# Shaping a minibinder against a Clostridium DUF3990 protein

The target, a DUF3990 domain-containing protein from Clostridium: MDNEKRTFIGYHGTDYEGAQCILKFKNFNLSSNDNEWLGTGIYFFIDKNKNKAITNAHKWTKNYKHFKFYRILKSVITIDSNKILDFDNEILRDLYHEYRHKKVEDTKKRGIDIETNKIKFDCQVINDICDTLGFLASKQQRYISVLEDKGVPNSEIPNCTILCARNNNLIDKNSIKVQKGGSNYG

The starting design, a 70-residue minibinder: MTEEERQARRDERTIDRLIDYLERSPGPFDTVARSIAIVAFGMVIDGEFSAEGFHALMARIAAVREARER

This is the structural model for those sequences.
């Protein structure tokens, strides 16, 4: 069997203190939070246009995380291509939805309440699939808000590509560099 | 023979059966391939197939597709 590797250049947005810890220990936190819909792991913007990826990572720190002082860390991520749960692949999308339907039915049969927060529920589904099949990463195109005007609706048309790396071993520790940093509010 | 070796043999038999079905099937390739992948994942959940077997199956499906498109 041919196990080819894919290499991504990823941009991770964090606060100043988070970046200092990552740079010192060469290790990212895998902690879950409210914005971890793509599973538990380390989130990177991997758009092939580097300026787009850097801008998206920056806007994430401002518009979603609300960090006062931000840092954008560049990293090289290498993954066996067959171990990526890549939602551009129609078979993997169909598999995700089949499992999601099964999870809903099984939860109802057990008389357990279904998770109603969509981010947490999608995270649970993706973690289940990745744990069952041994995927090392998940990958999705999606829309993120980059406009700061209130009341502007989000689009259904994707404007970024996101990779969730499920462990630190995928990241070349010697590649981790500060790409950009500053203040979001002044 | 170890349990790992027994599982690998069972997985290989499963892959061979599913690929034979794919190659014999009169339906559109992508439709049959998708169905096979969903069935195989269900078998992994039920303990009848391994995650390693699933990925080997996906690789075999890709190889069959490439051979047909040549």
């Amino acid at each position: 069997m041919d196990n080819e590797k894919r290499t991504f250049i990823g941009y991770h947005g964090t606060d100043y203190e988070g970046a200092q810890c990552i740079l010192k220990f060469k290790n990212f936190n895998l902690s879950s939070n409210d914005n971890e819909w793509l599973g538990t792991g380390i989130y990177f913007f991997i758009d092939k246009n580097k300026n787009k990826a850097i801008t998206n990572a920056h806007k994430w720190t401002k518009n979603y995380k609300h960090f006062k002082f931000y840092r954008i860390l560049k990293s090289v991520i290498t993954i066996d291509s067959n171990k990526i749960l890549d939602f551009d692949n129609e078979i993997l999308r169909d598999l995700y939805h089949e499992y999601r339907h099964k999870k809903v039915e099984d939860t109802k049969k057990r008389g357990i309440d279904i998770e109603t927060n969509k981010i947490k529920f999608d995270c649970q589904v993706i973690n289940d699939i990745c744990d069952t099949l041994g995927f090392l990463a998940s990958k999705q195109q999606r829309y993120i808000s980059v406009l700061e005007d209130k009341g502007v609706p989000n689009s259904e048309i994707p404007n970024c590509t996101i990779l969730c790396a499920r462990n630190n071993n995928l990241i070349d520790k010697n590649s981790i560099k500060v790409q950009k940093g500053g203040s979001n509010y002044g | 023979m170890t349990e790992e070796e027994r599982q690998a043999r069972r997985d290989e038999r499963t892959i061979d059966r599913l690929i034979d079905y794919l190659e014999r099937s009169p339906g559109p390739f992508d439709t049959v391939a998708r169905s096979i992948a969903i069935v195989a994942f269900g078998m992994v959940i039920d303990g009848e197939f391994s995650a390693e077997g699933f990925h080997a199956l996906m690789a075999r499906i890709a190889a069959v597709r490439e051979a047909r498109e040549r």

The site is mostly helical. Target residues Ile91, Leu92, Leu95, Tyr99, Ile129, Thr132 and Leu133 offer a largely nonpolar surface, accompanied by the charged Glu90, Asp94, Glu98 and Lys102 and by loop residues including Asn82, Lys83 and Phe135. The binder meets them with its second and third helices.

Nothing here has been assayed: every structure and every effect on binding is a model's prediction. Each design makes substitutions in the incumbent, the best binder so far, and is compared with it.

## 1. Ile38 to Tyr

When Ile38 becomes Tyr, predicted binding stays about the same. On helix 2, isoleucine rests against target Glu98, and the larger tyrosine also reaches target Tyr99. New contacts appear elsewhere too, yet they bring no clear benefit, and the starting design remains the incumbent.

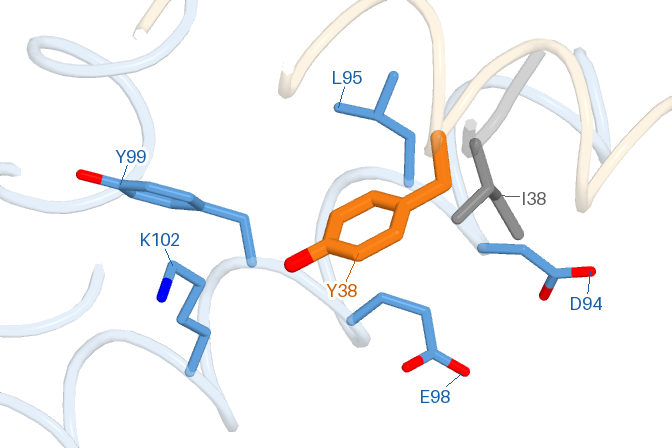
Ile38 to Tyr, with the old side chain gray, the new one orange, and target residues, including Glu98 and Tyr99, blue. In every panel, a dashed line is a polar contact in that particular model; the text goes by what most predictions agree on, which may be fewer bonds.

## 2. Ala56 to Trp

Ala56 to Trp does essentially nothing to modelled binding. This helix 3 position has no lasting contact with the target as either residue. A large ring probably gains little without a surface to bury itself against, and alanine stays.

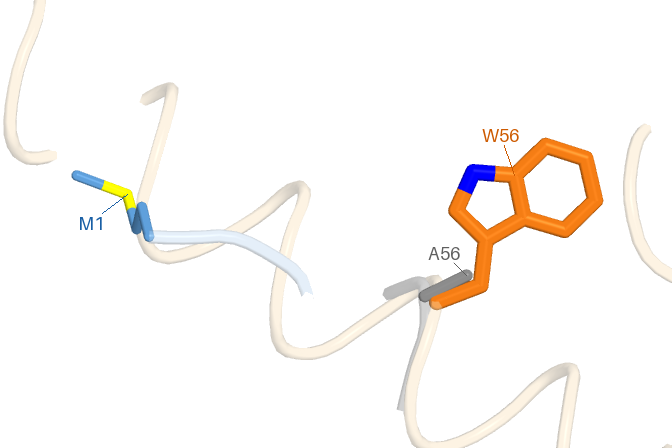
Ala56 to Trp, shown with target Met1.

## 3. Ala59 to Lys

The computed outcome of Ala59 to Lys is no real change. The helix 3 alanine makes no steady contact, and lysine only grazes target Asp2. The opposite charges form no salt bridge, and the substitution is dropped.

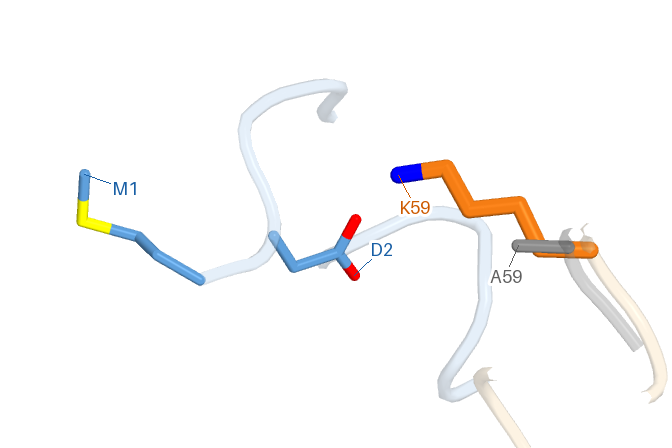
Ala59 to Lys, shown with target Met1 and Asp2.

## 4. Ile45 to Val

With Ile45 changed to Val, the binder is predicted to be looser than the incumbent. Isoleucine on helix 2 lies against target Tyr99. Valine, one carbon smaller, loses that contact and merely brushes target Lys102 and Thr132. Reach seems to matter here, and Ile45 is kept.

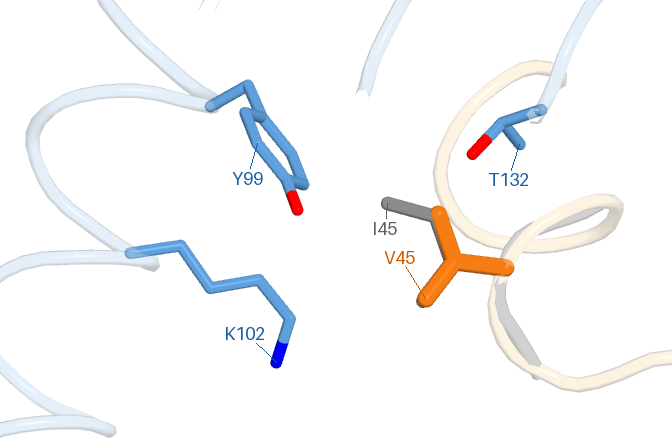
Ile45 to Val, with target Tyr99, Lys102 and Thr132.

## 5. Asp30 to Leu

Asp30 to Leu strengthens predicted binding. The helix 2 aspartate has no stable partner on the target, whereas leucine settles against target Ile91. The likely benefit is burial of nonpolar surface, perhaps helped by removing a negative charge near target Glu90. This design becomes the incumbent.

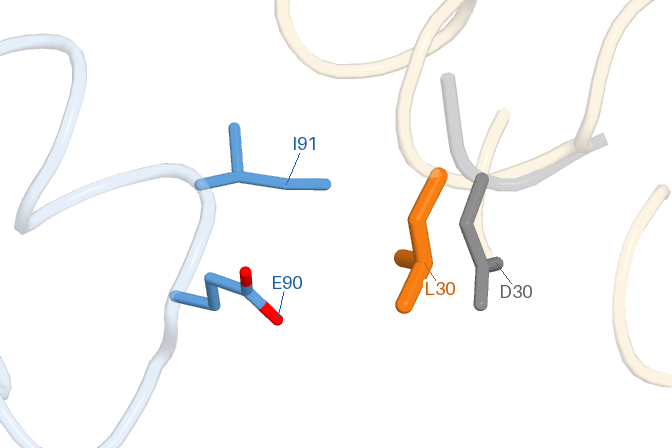
Asp30 to Leu, with target Glu90 and Ile91.

## 6. Arg34 to His

When Arg34 becomes His, binding is expected to weaken. From helix 2, arginine forms salt bridges with target Glu90 and Asp94 and touches target Ile91. Histidine contacts the same residues but trades the bridges for a hydrogen bond to Asp94. Its rigid ring may fit awkwardly, though the contacts alone do not settle the cause. The incumbent stands.

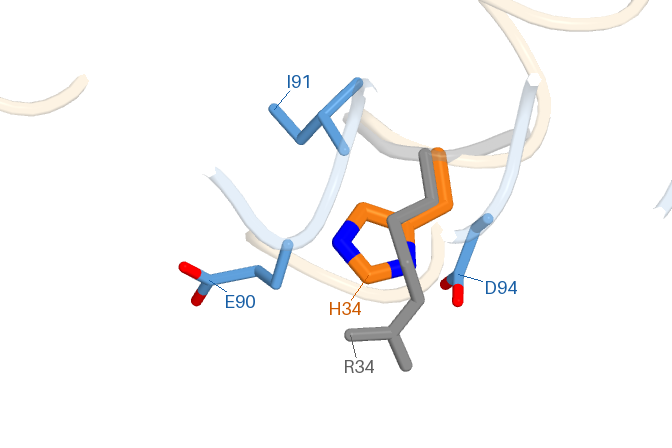
Arg34 to His, with target Glu90, Ile91 and Asp94.

## 7. Phe54 to Leu

Phe54 to Leu sharply reduces modelled binding. The helix 3 phenylalanine sits against target Leu95 and Leu133. With leucine the binder cannot be placed reliably, so there are no new contacts to interpret. Hydrophobicity alone appears insufficient without the ring's size and shape, and Phe54 stays.

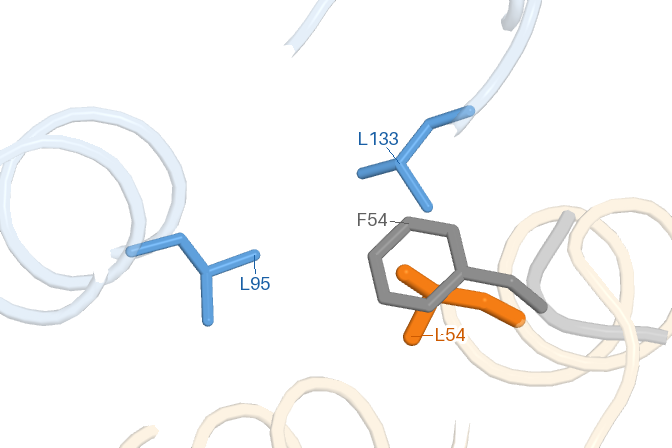
Phe54 to Leu, with target Leu95 and Leu133.

## 8. Phe41 to Lys

The predicted outcome of Phe41 to Lys is a large loss. From helix 2, phenylalanine spans target Leu95, Tyr99, Ile129, Thr132 and Leu133. Lysine gains a salt bridge to target Glu98 but lets go of Ile129 and Thr132. The ion pair probably cannot repay the lost packing and the cost of bringing a charge into nonpolar surroundings. Phe41 is retained.

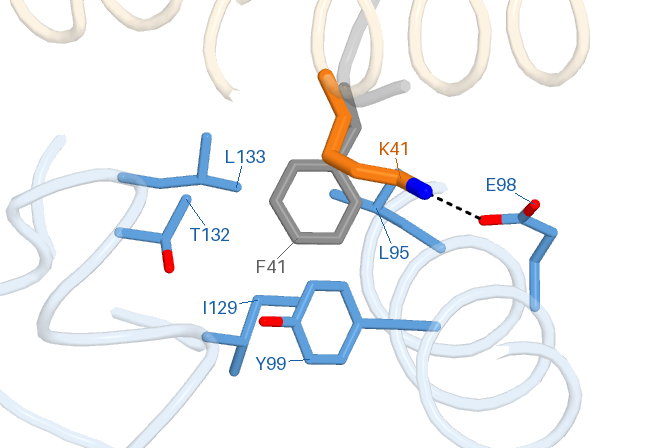
Phe41 to Lys, with target residues including Leu95, Glu98, Ile129 and Thr132.

## 9. Leu30 to Lys and Ala51 to Tyr

With Leu30 changed to Lys and Ala51 to Tyr, the binder is predicted to be far looser. In the incumbent, Leu30 meets target Ile91, while Ala51 on helix 3 meets target Leu133. The new design has no trustworthy bound arrangement. Lysine may spoil a nonpolar contact, or tyrosine may crowd the interface, but their effects cannot be separated. Neither is kept.

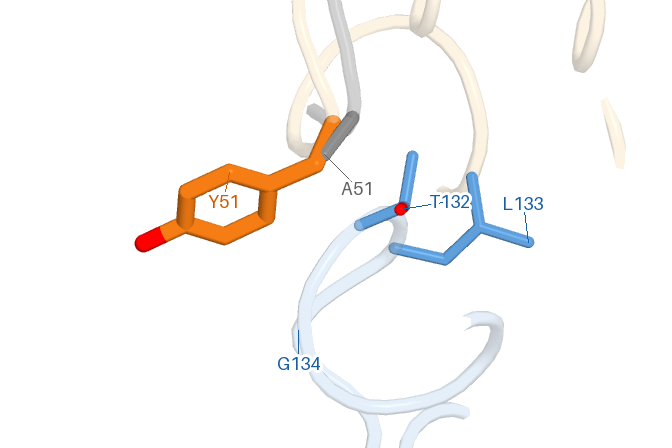
Ala51 to Tyr, with target Thr132, Leu133 and Gly134.

## 10. Ile38 to Tyr and Gly42 to Met

Together, Ile38 to Tyr and Gly42 to Met strengthen computed binding. Tyrosine keeps isoleucine's contact with target Glu98 and adds target Leu95 and Tyr99. One turn along helix 2, methionine reaches target Tyr99 and Lys102, where glycine has no steady contact. Binder Met58 also picks up target Leu92.

Tyrosine alone is neutral in design 1, on an earlier incumbent, so the gain plausibly comes from methionine filling empty space or from the pair working together. Both substitutions are carried forward.

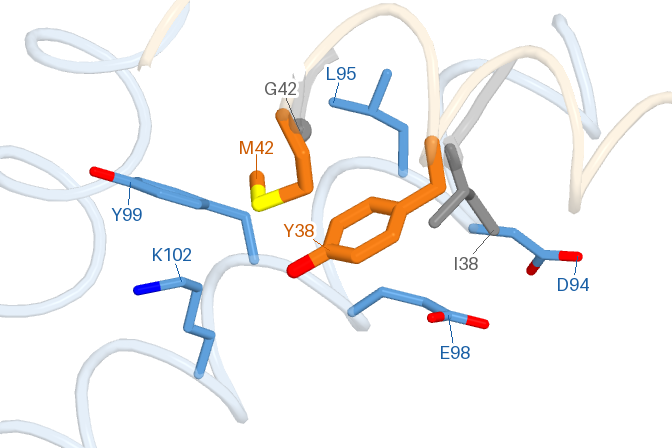
Ile38 to Tyr and Gly42 to Met, with target residues including Leu95, Glu98, Tyr99 and Lys102.

## 11. Phe41 to Leu and Val44 to Ile

When Phe41 becomes Leu and Val44 becomes Ile, binding is expected to weaken greatly. Leucine keeps most of the ring's partners but loses target Thr132. Also on helix 2, valine rests on target Thr132 and Leu133, which isoleucine only skims. Binder Arg34 parts from target Ile91, and binder Tyr38 from target Tyr99. The helix may sit less snugly, although neither substitution can be blamed alone. Both are discarded.

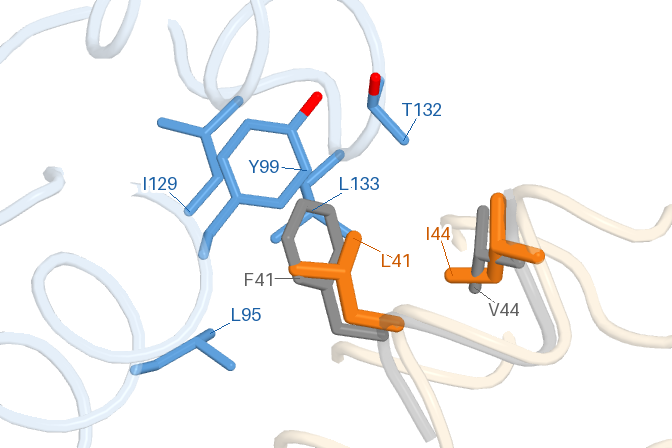
Phe41 to Leu and Val44 to Ile, with target Leu95, Tyr99, Ile129, Thr132 and Leu133.

## 12. Arg34 to Ser

Arg34 to Ser improves modelled binding. Arginine here touches target Ile91 and forms a salt bridge with target Asp94, whereas serine sits against Asp94 and hydrogen-bonds to it. The bridge is apparently dispensable. Histidine also hydrogen-bonds to Asp94 yet fares worse in design 6, so serine's advantage may lie in being compact, with little flexibility to lose on binding. This design becomes the incumbent.

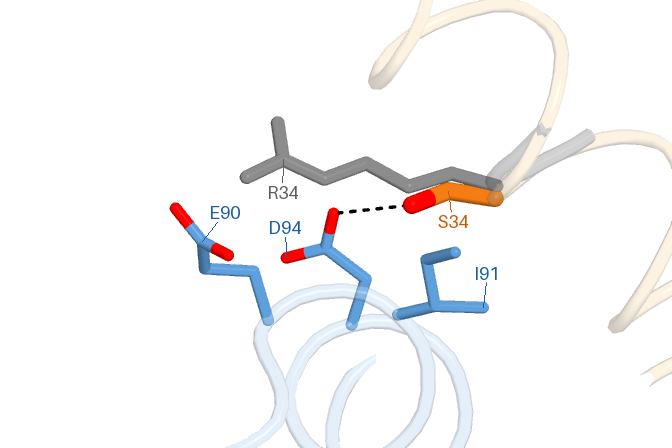
Arg34 to Ser, with target Glu90, Ile91 and Asp94.

## 13. Ala51 to Phe

The computed outcome of Ala51 to Phe is a loss. Both side chains touch target Leu133, and binder Tyr38 regains a contact with target Leu95 that the incumbent lacks, so the contacts do not explain the decline. Limited room at position 51 would fit both this result and design 9. Alanine stays.

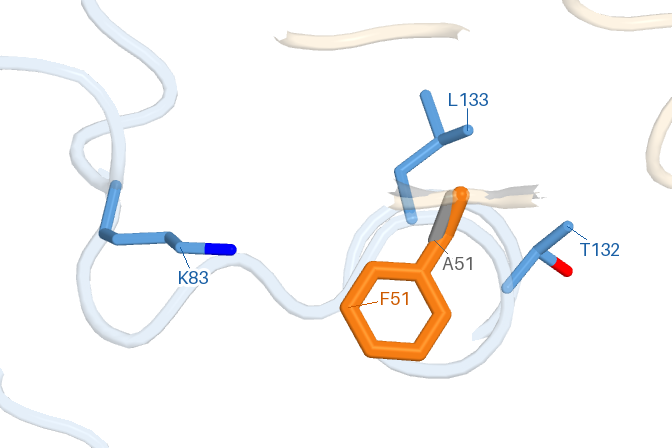
Ala51 to Phe, with target Lys83, Thr132 and Leu133.

## 14. Tyr38 to Phe and Met42 to Leu

With Tyr38 changed to Phe and Met42 to Leu, predicted binding is on par with the incumbent. Phenylalanine keeps target Glu98 and Tyr99 and adds target Leu95 and Lys102. Leucine leans on Lys102 just as methionine does. The hydroxyl of binder Tyr38 seems unnecessary in this pairing, but the incumbent is unchanged.

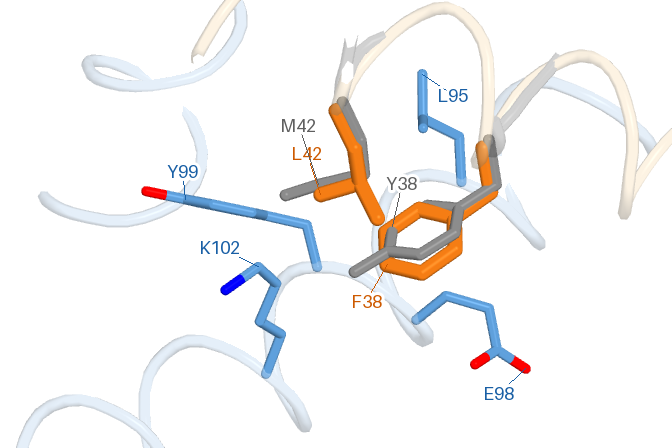
Tyr38 to Phe and Met42 to Leu, with target Leu95, Glu98, Tyr99 and Lys102.

## 15. Met42 to Leu

Met42 to Leu alone leaves modelled binding much as it is. Either residue contacts target Lys102, probably along its nonpolar stem. Binder Tyr38 gains a hydrogen bond to the backbone of target Glu98 without evident benefit, and Met42 remains.

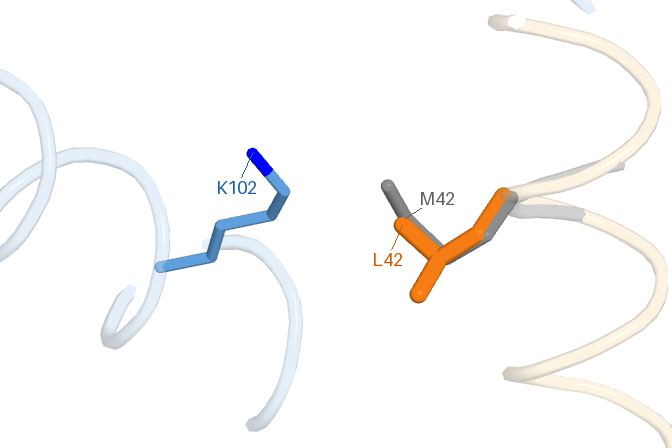
Met42 to Leu, with target Lys102.

## 16. Phe54 to Pro

When Phe54 becomes Pro, binding is expected to weaken severely. Proline keeps the contact with target Leu133 but loses target Leu95, and a new salt bridge from binder Glu52 to target Lys83 does not compensate. As with leucine, losing the ring is the likely problem. Proline also lacks a backbone amide hydrogen and may distort helix 3. Phe54 is kept.

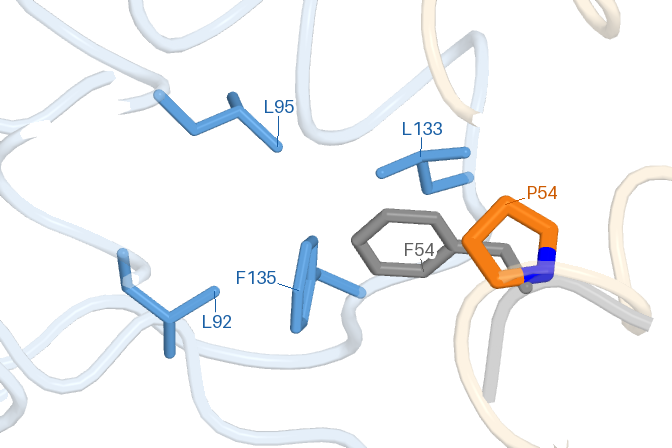
Phe54 to Pro, with target Leu92, Leu95, Leu133 and Phe135.

## What this target wants from a binder

The best overall is design 12: MTEEERQARRDERTIDRLIDYLERSPGPFLTVASSIAYVAFMMVIDGEFSAEGFHALMARIAAVREARER

It carries Asp30 to Leu, Arg34 to Ser, Ile38 to Tyr and Gly42 to Met, all on helix 2. It is predicted to bind far better than the starting design, and its interface is modelled with confidence.

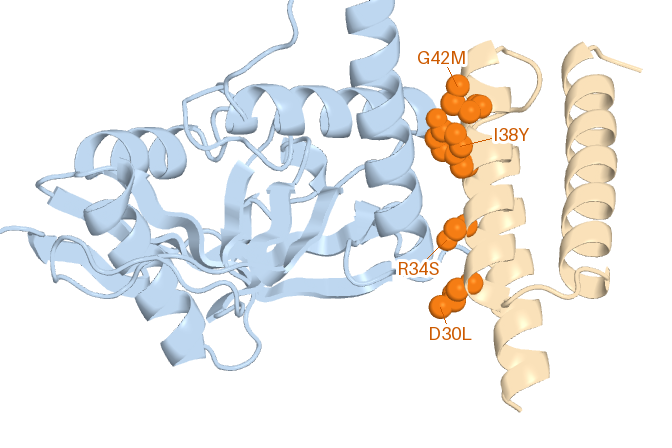
The final complex, with the target pale blue, the binder pale orange, and side chains that differ from the start as orange spheres.

The predictions favor an aromatic core, with binder Phe41 and Phe54 covering target Leu95 and Leu133. Around it they favor fitted nonpolar side chains: Leu30 on target Ile91, Ile45 on target Tyr99, and Val44 and a small Ala51 on target Leu133. A compact serine at binder position 34 suits target Asp94. An aromatic residue at 38, paired with methionine or leucine at 42, suits target Glu98, Tyr99 and Lys102.

Other contacts in the final model are untested by substitution. Binder His55 hydrogen-bonds to the backbone of target Asn82 and Leu133, binder Ala33 and Met58 touch target Ile91, and binder Arg65 pairs with target Glu90.

The predictions disfavor replacing either core phenylalanine, shortening Ile45, putting a bulky ring at 51, or placing histidine at 34. They give no reward for the larger side chains tried at 56 and 59, and they consistently prefer an intact nonpolar core to a new salt bridge gained at its expense.